The chemical problem at this site on the CheW-like domain of Cereibacter sphaeroides CheA is its mixed surface. Aromatic and branched hydrophobic side chains lie among arginines and glycine-containing loops, so an antibody Fv has to cover nonpolar patches while leaving charges and backbone groups with partners or water.

Target sequence: VLDGMVVDVGGQTMVVPVSAIVETLRPRPADIHVLGSGDQVVAIRGSLVPIVDCGSIFGFRAPVRSYEESVLLLVETARQKLCALVVDTIHDQRQVVIKGLENGYGRIPGVAAATILGDGRIALIIAPEEAVDIGTS

Starting Fv: VH: QVQLQQWGAGLLKPSETLSLTCAVYGGSLSGYYWSWIRQPPGKGLEWIGEINHSGSTNYNPSLKSRVTMSVDTSKNQFSLKVSSVTAADTAVYFCARQKDRQSGMVVWGKGTTVTVSS VL: QSVLTQPPSASGTPGQRVSISCSGSSSNLQQALVWWYQQLPGTAPKLLIFLAFKRPSGVPDRFSGSKSGTSASLAISGLRSEDEADYYCAALLLLDFTDVFGTGTKVTVL

Backbone model:
Amino acid sequence: VLDGMVVDVGGQTMVVPVSAIVETLRPRPADIHVLGSGDQVVAIRGSLVPIVDCGSIFGFRAPVRSYEESVLLLVETARQKLCALVVDTIHDQRQVVIKGLENGYGRIPGVAAATILGDGRIALIIAPEEAVDIGTS
Amino acid sequence: QVQLQQWGAGLLKPSETLSLTCAVYGGSLSGYYWSWIRQPPGKGLEWIGEINHSGSTNYNPSLKSRVTMSVDTSKNQFSLKVSSVTAADTAVYFCARQKDRQSGMVVWGKGTTVTVSS
Amino acid sequence: QSVLTQPPSASGTPGQRVSISCSGSSSNLQQALVWWYQQLPGTAPKLLIFLAFKRPSGVPDRFSGSKSGTSASLAISGLRSEDEADYYCAALLLLDFTDVFGTGTKVTVL
């Protein structure tokens, strides 16, 4: 059982562990910066925080071009590394039953586990540390 | 650089068991997923199933009742058996490696032609 | 039984843009990871696009992918004679974690 934030990304329902979420925010365009590498960051209280687009890293949609219609989930990993995960919308917070991926289904980078929703669809539970690593590599 | 070499009997009679082996050179079985894919003459690709180094499998539901995959870690090989073959099982069979479910199948064997006579 | 449908053929002249669609049943591609493979005659398939949008190292940028709902598409811009091949979409269906290949599209360069 996991306390999770249920979100939509590119038409996919996903879950972000609440224990990793520091805050949610809707960014202002003025706070978005592009580094020399092309990577995008958001300025939060004097710190530059990397942006990782969940739709892009999992291939559920093209990368967003403007974050004005997006929600950012500020997450802190076990290594105290901050990252802003882009999701399309937030549904609710609920407890979900964890379904492991070890049944020979193969490992999906950036995913910790899955759950089965009440309508029978699968929701992937994001692994914040690994999603950050994929998005910043 | 990882290479896959595959072999097995190329001509079978109906009701026999197809048996193919894929050997892995230049790499380890662990840390990867190992797949079999087939292609009937003039037709498209069909995923048969996958296996990891511990022997855990996932099969195409339409073939699951006839398919068995196995791994031999001492020989660095994995294998496919398809029981009760018919002419519909005539195809080129490929083995392939996948690092994870996002990467796709990057390393492929050259294929083995299997013909099931009537 | 899941099926990914592609047009059986597509063609263009050198320099043109060719698009190949890949469509599933109403829910197939919505809950799926998507890839594209190129298969030259007599050879094993080669990974061309992963995660619907991304190119592996060594794949020219004239190849691009897109995905919307129950449909995915591969586009080849600046068509060249070496692009004449069979192209397959593939999907990992997230509900049961099984792979499905599309029916395949033969691309002809005129």
């Amino acid at each position: 059982v996991l306390d999770g934030m249920v979100v939509d990304v590119g038409g996919q329902t996903m879950v972000v562990p609440v224990s990793a979420i520091v805050e949610t925010l809707r960014p202002r365009p003025a706070d978005i910066h592009v580094l020399g590498s092309g990577d995008q960051v958001v300025a939060i209280r004097g710190s530059l925080v990397p942006i990782v687009d969940c739709g892009s890293i999992f291939g559920f949609r093209a990368p967003v071009r403007s974050y004005e219609e997006s929600v950012l989930l500020l997450v802190e990993t076990a290594r105290q590394k901050l990252c802003a995960l882009v999701v399309d919308t937030i549904h609710d917070q609920r407890q979900v039953v964890i379904k492991g991926l070890e049944n020979g289904y193969g490992r999906i980078p950036g995913v910790a586990a899955a759950t089965i929703l009440g309508d029978g669809r699968i929701a992937l539970i994001i692994a914040p540390e690994e999603a950050v690593d994929i998005g910043t590599s | 650089q990882v290479q896959l070499q595959q072999w097995g009997a190329g001509l079978l009679k109906p009701s026999e068991t197809l048996s193919l082996t894929c050997a892995v050179y230049g790499g380890s079985l662990s840390g990867y997923y190992w797949s079999w894919i087939r292609q009937p003459p003039g037709k498209g690709l069909e995923w048969i199933g996958e296996i990891n180094h511990s022997g855990s499998t996932n099969y195409n539901p339409s073939l699951k009742s006839r398919v068995t995959m196995s791994v031999d870690t001492s020989k660095n090989q994995f294998s496919l058996k398809v029981s009760s073959v018919t002419a519909a099982d005539t195809a080129v069979y490929f083995c392939a490696r996948q690092k994870d479910r996002q990467s796709g199948m990057v390393v492929w064997g050259k294929g083995t032609t299997v013909t099931v006579s009537s | 039984q899941s099926v990914l449908t592609q047009p059986p053929s597509a063609s263009g002249t050198p320099g043109q843009r060719v698009s190949i669609s890949c469509s599933g049943s109403s829910s197939n591609l919505q809950q799926a990871l998507v890839w594209w493979y190129q298969q030259l005659p007599g050879t094993a398939p080669k990974l061309l696009i992963f995660l619907a949008f991304k190119r592996p190292s060594g794949v020219p940028d004239r190849f691009s992918g897109s995905k919307s709902g129950t449909s995915a598409s591969l586009a080849i811009s600046g068509l060249r004679s070496e692009d004449e091949a069979d192209y397959y979409c593939a999907a990992l269906l997230l509900l049961d974690f099984t792979d499905v290949f599309g029916t395949g599209t033969k691309v002809t360069v005129l």

The structures here are all models, so read every effect on binding as computed rather than measured. Numbering is sequential along each chain. Antibody residues are marked VH or VL, and unmarked residues belong to CheA.

## Candidate 1

VL Q31→E/F97→V changes two loops. In CDR-L1, the glutamine hydrogen-bonds to Q12 and the I122 backbone and lies against R121. In CDR-L3, the phenylalanine contacts L101, Y105 and I108.

The pair is predicted to impair binding. Glutamate only rests against I122, and valine reaches G104 and Y105. Lost hydrogen bonds and reduced hydrophobic coverage could both contribute.

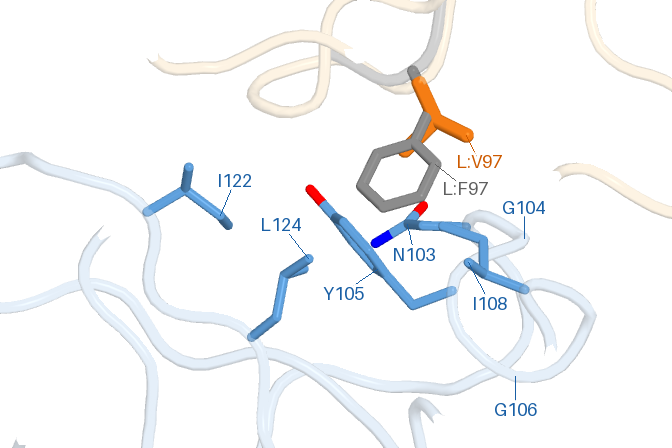
VL F97→V near Y105 and I108, with the old side chain gray, the new one orange and target residues blue. Throughout, dashed lines are the polar contacts of just the one model drawn; the text goes by what most predictions agree on, which may be fewer bonds.

## Candidate 2

VL K54→L/L94→F replaces a CDR-L2 lysine that hydrogen-bonds to the S56 backbone and a CDR-L3 leucine touching F60.

The modelled interaction gets much weaker, and no reliable pose emerges. Leucine's side chain cannot donate that hydrogen bond, and phenylalanine may crowd its surroundings, but neither effect is isolated.

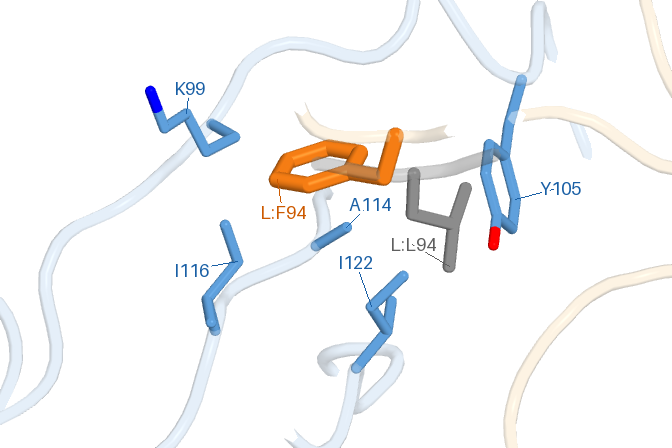
VL L94→F near Y105, I116 and I122, with the old binder laid onto the new pose.

## Candidate 3

Next is VH R101→Q/VL L51→T. The CDR-H3 arginine lies along G106, R107 and I108, bonding backbone to backbone with R107. The CDR-L2 leucine grazes I57, F58 and G59.

This is computed to be strongly unfavorable. The antibody's placement is uncertain, so lost packing from two shorter side chains is only a guess.

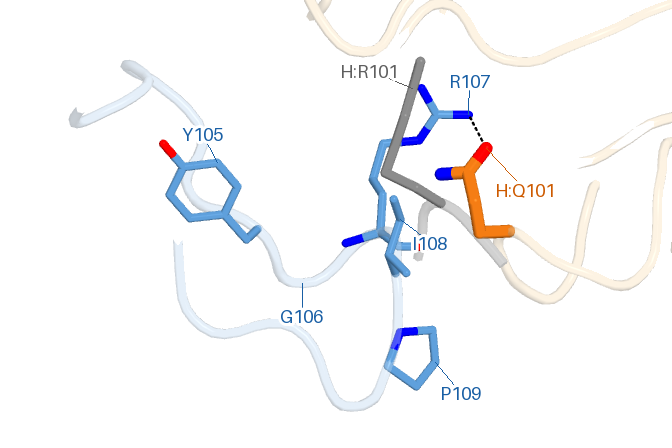
VH R101→Q beside G106, R107 and I108.

## Candidate 4

VL F53→H/F97→Y alters the CDR-L2 ring covering G59, R61 and A62, and the CDR-L3 ring against L101, Y105 and I108.

The pair is predicted to improve binding and replaces the starting design as the incumbent. Tyrosine keeps L101 and I108 and adds a hydrogen bond to the G106 backbone, while histidine only brushes its patch. The added hydroxyl plausibly helps, although the two substitutions are not separated.

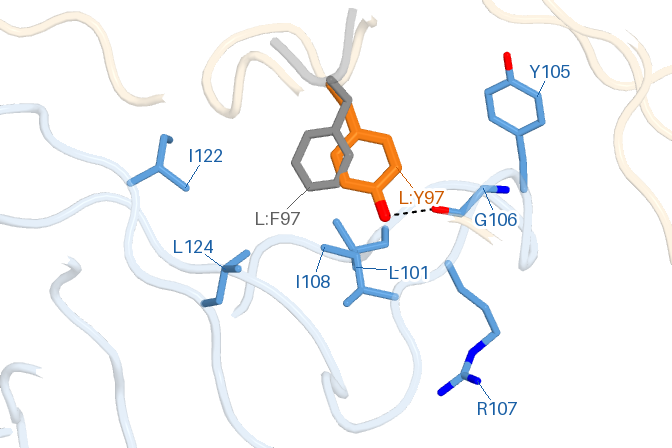
VL F97→Y among L101, Y105, G106 and I108.

## Candidate 5

VH S54→E/VL Y97→F changes a CDR-H2 serine with no lasting target contact and the tyrosine bonded to G106.

Binding is predicted to be badly impaired, with no dependable pose. Losing the hydroxyl may matter, but the starting design docks with phenylalanine there, so glutamate or the altered background may share the cost.

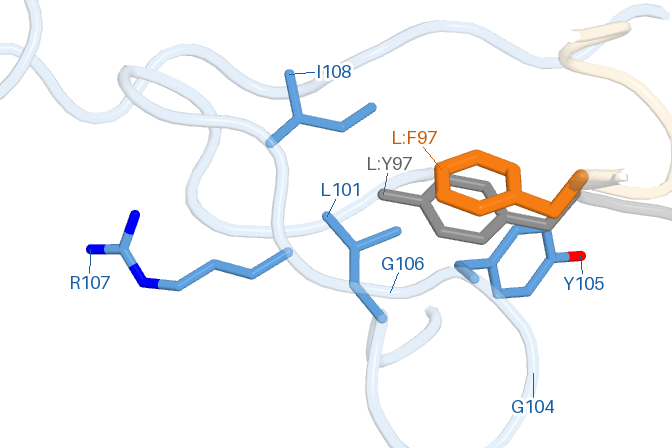
VL Y97→F near L101, G106 and I108.

## Candidate 6

In VH N52→D/VL H53→F, the CDR-H2 asparagine has no steady partner, and the histidine skims S56, G59 and R61.

The modelled interaction gets stronger, and both substitutions carry forward. Aspartate forms a salt bridge with R107, and the restored phenylalanine again covers G59, R61 and A62. The pose shifts, with VH E50 also pairing with R107 and VH S56 hydrogen-bonding to it. Charge complementarity and recovered packing may both contribute.

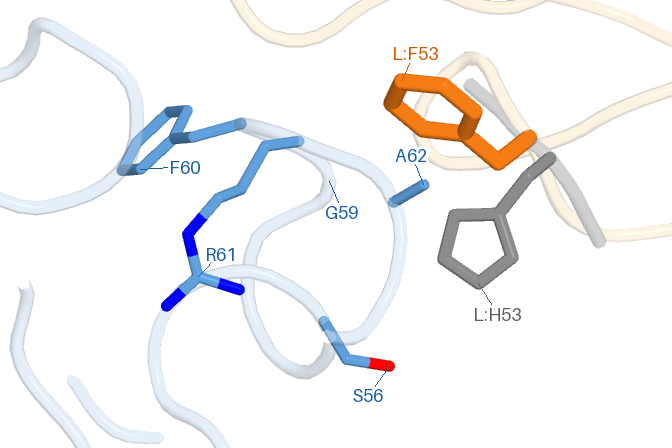
VL H53→F beside G59, R61 and A62.

## Candidate 7

VL Q30→S/Y97→H replaces a CDR-L1 glutamine whose backbone bonds to Q12, plus the tyrosine, which now lies against N103, G104 and Y105 and bonds to the G104 backbone.

The combination is computed to be highly unfavorable, and its docking is unresolved. Histidine may lack tyrosine's reach, but there are no trustworthy contacts to check.

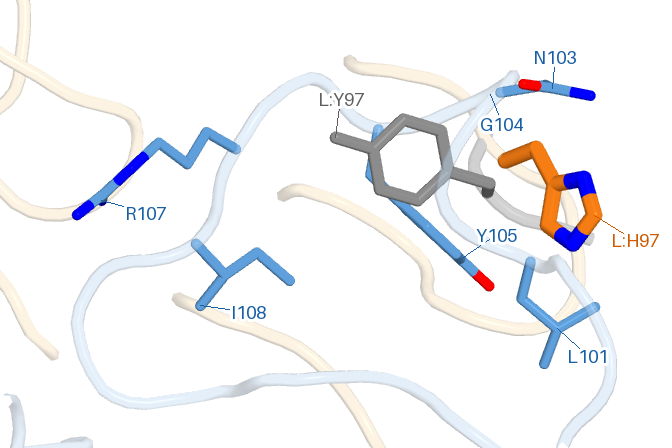
VL Y97→H near N103, G104 and Y105.

## Candidate 8

VH Q102→K/VL Q31→F exchanges two glutamines. The first, in CDR-H3, hydrogen-bonds to the I57 and P109 backbones, and the second to Q12 and the I122 backbone.

The modelled interaction gets far weaker, leaving no credible pose. An amide can both donate and accept hydrogen bonds, whereas phenylalanine does neither and lysine brings a charge, so either could fit poorly.

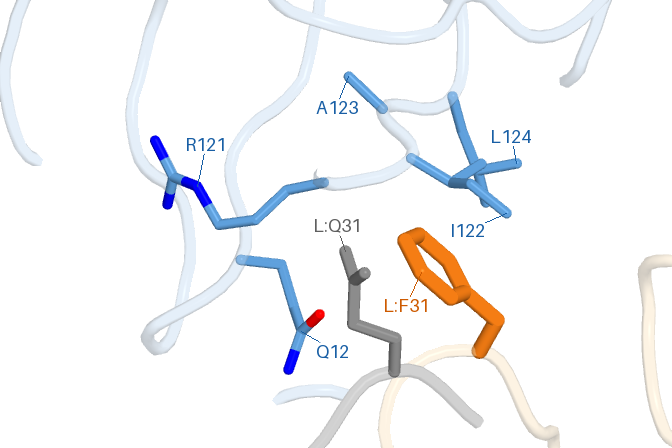
VL Q31→F beside Q12, R121 and I122.

## Candidate 9

VL L33→P acts alone on a CDR-L1 leucine that contacts F60 and I108.

It is predicted to impair binding severely, and the complex cannot be placed reliably. Proline probably gives up hydrophobic reach, and its constrained backbone may distort the loop.

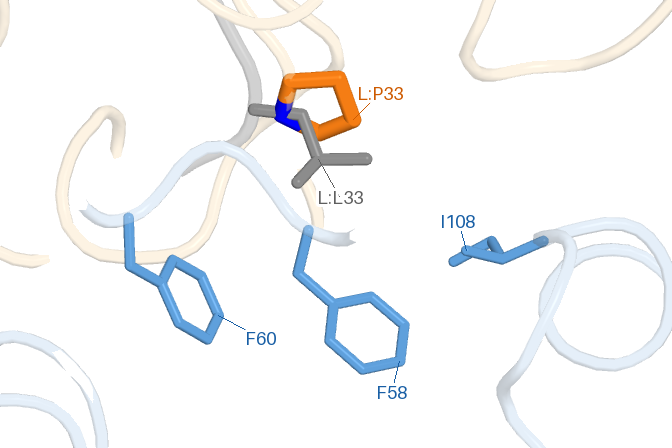
VL L33→P near F58, F60 and I108.

## Candidate 10

VH D52→Y/VL Q30→L replaces the aspartate paired with R107 and the glutamine whose backbone bonds to Q12.

The result is computed to be very unfavorable. Tyrosine finds no stable contact, and leucine rests on G11. R107 also loses its links to VH E50 and VH S56, suggesting that disruption of this polar cluster is part of the cost.

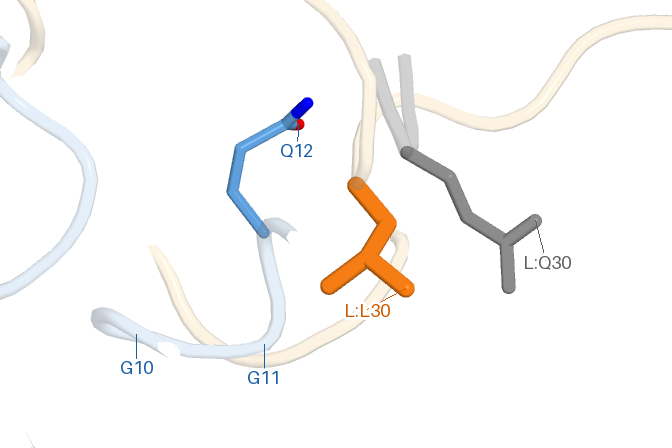
VL Q30→L near G10, G11 and Q12.

## Candidate 11

VH Q102→S shortens the glutamine that lies against P109 and bonds to the I57 and P109 backbones.

The modelled interaction gets slightly stronger, making this the incumbent. Serine still touches P109 but makes neither hydrogen bond, so the contacts do not explain the gain. A shorter side chain may simply cost less to immobilize.

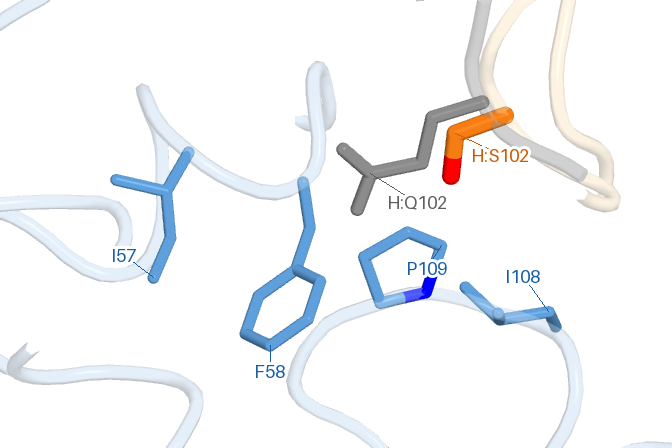
VH Q102→S near I57 and P109.

## Candidate 12

VL K54→V changes only the lysine bonded to the S56 backbone.

This is predicted to impair binding greatly. Valine makes no persistent contact, and several contacts elsewhere rearrange. Like leucine in candidate 2, it lacks a side-chain donor, which suggests that the lysine's reach and amino group matter.

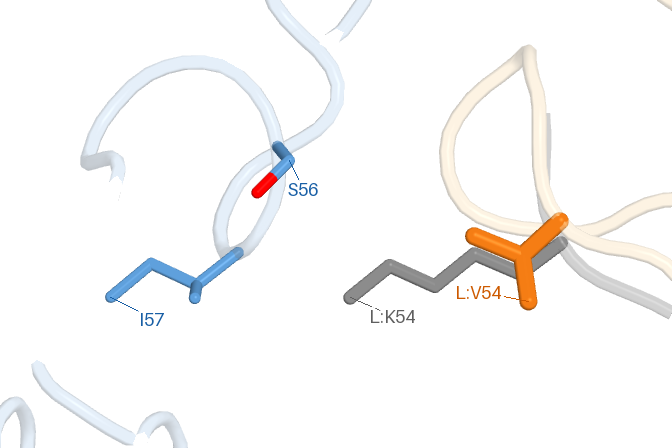
VL K54→V beside S56 and I57.

## Candidate 13

VL L95→V trims a CDR-L3 leucine whose backbone hydrogen-bonds to Y105.

It is computed to be slightly unfavorable. The bond disappears, and valine only grazes I122. Since the bond comes from the main chain, the side chain probably acts indirectly by positioning the loop.

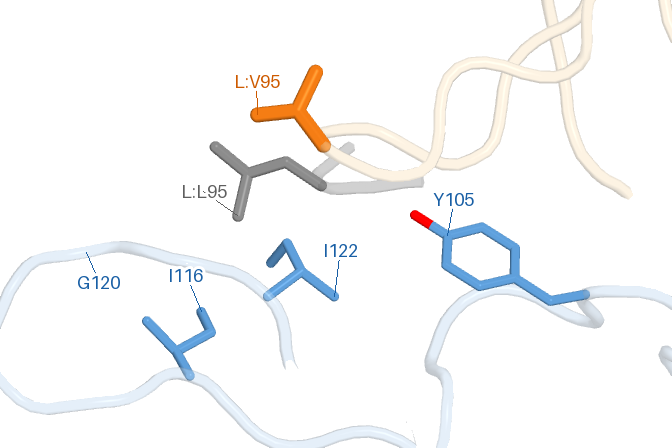
VL L95→V near Y105 and I122.

## Candidate 14

VH Q98→Y/VL Y97→L replaces a CDR-H3 glutamine without a regular partner and the tyrosine spanning N103, G104 and Y105.

Here the modelled interaction gets much weaker. The new tyrosine scarcely reaches G106, while leucine retains only Y105 and loses the G104 hydrogen bond. That loss is a plausible cause, though added bulk in CDR-H3 could also matter.

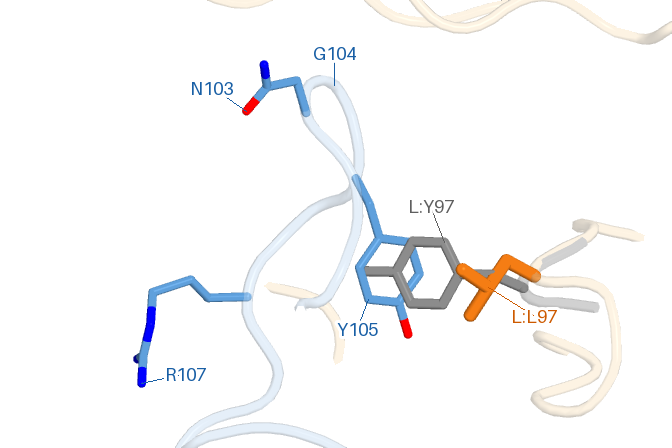
VL Y97→L beside N103, G104 and Y105.

## Candidate 15

VH R101→Y/VL L51→Y puts rings in place of the arginine along R107 and I108 and the leucine now touching F58.

The pair is predicted to impair binding sharply. The VH tyrosine keeps the arginine's contacts and adds Y105 and G106, and the VL tyrosine covers I57 and F58. However, the pose shifts, and VL Q31 loses R121 and its bond to I122. Accommodating the rings may cost more elsewhere than it gains locally.

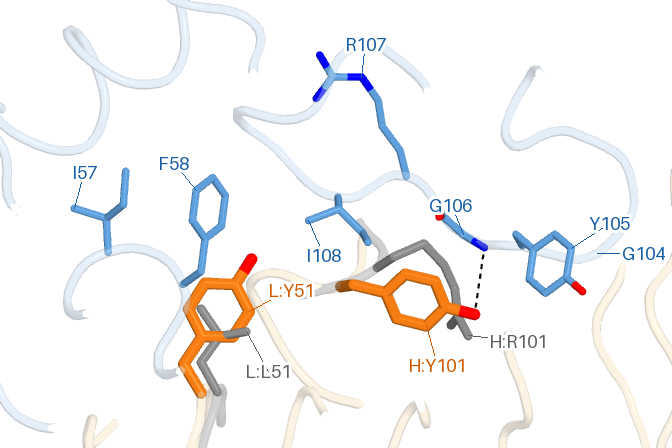
VH R101→Y/VL L51→Y with I57, F58 and the stretch from G104 to I108.

## Candidate 16

VL Q31→Y/Y97→F changes the glutamine bonded to Q12 and the I122 backbone, and the tyrosine bonded to the G104 backbone.

This is computed to be unfavorable. VL Y31 touches I122, and VL F97 contacts G104, Y105 and I108, but those hydrogen bonds are gone. Packing apparently does not make up for them.

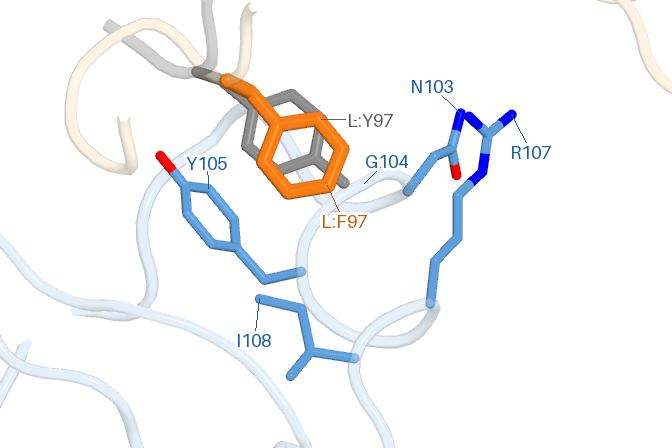
VL Y97→F near G104, Y105 and I108.

## Candidate 17

VH M105→E/VL L95→A replaces a CDR-H3 methionine with no sustained target contact and the leucine whose backbone bonds to Y105.

Predicted binding is essentially unchanged, and the incumbent stays. Glutamate finds no steady partner, and alanine lightly touches Y105 and I122 without the hydrogen bond. That bond may be dispensable, unless other changes offset its loss.

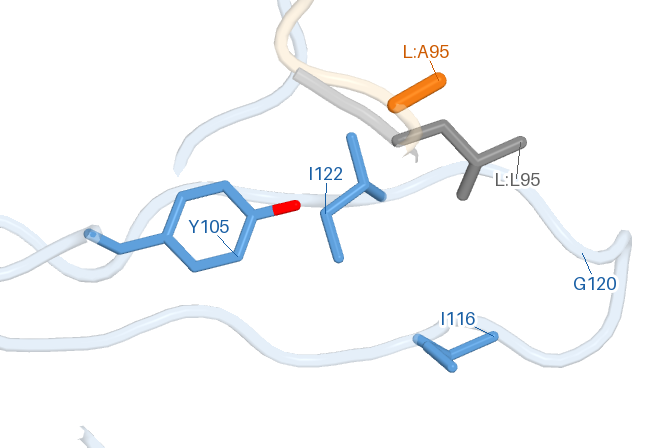
VL L95→A near Y105 and I122.

## What the predictions favor

The best design is candidate 11, which carries VH N52→D/VH Q102→S/VL F97→Y. Its modelled interaction is far stronger than the starting design's, and its interface is confidently predicted.

Final Fv: VH: QVQLQQWGAGLLKPSETLSLTCAVYGGSLSGYYWSWIRQPPGKGLEWIGEIDHSGSTNYNPSLKSRVTMSVDTSKNQFSLKVSSVTAADTAVYFCARQKDRSSGMVVWGKGTTVTVSS VL: QSVLTQPPSASGTPGQRVSISCSGSSSNLQQALVWWYQQLPGTAPKLLIFLAFKRPSGVPDRFSGSKSGTSASLAISGLRSEDEADYYCAALLLLDYTDVFGTGTKVTVL

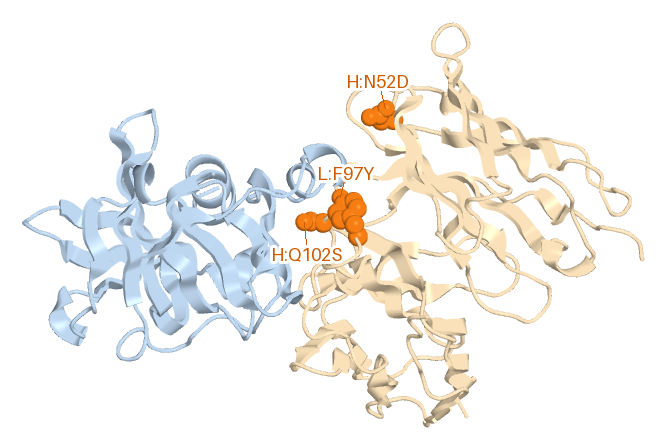
The final complex, with CheA pale blue, the Fv pale orange and side chains that differ from the start as orange spheres.

The predictions favor acidic side chains near R107. VH E50 makes the salt bridge in the final model, while VH Y33 and VH R101 lie against that arginine. VH D52 arrives with this arrangement, although its own bridge is not among the final contacts. Beside P109, a small serine suffices at VH 102.

On the light chain, they favor hydrophobic cover from VL L33 on F60 and I108, VL L51 on F58, VL F53 around R61, and VL L94 on L124. Around these belong side chains that can hydrogen-bond to target backbone: VL Q31 to I122, VL K54 to S56, and VL Y97, with both ring and hydroxyl, to G104.

The clearest things to avoid are proline at VL 33 and an aliphatic replacement for VL K54. Paired substitutions also argue, less directly, against giving up VL Q31 or VL Y97, and against bulky rings that add local contacts while displacing the pose.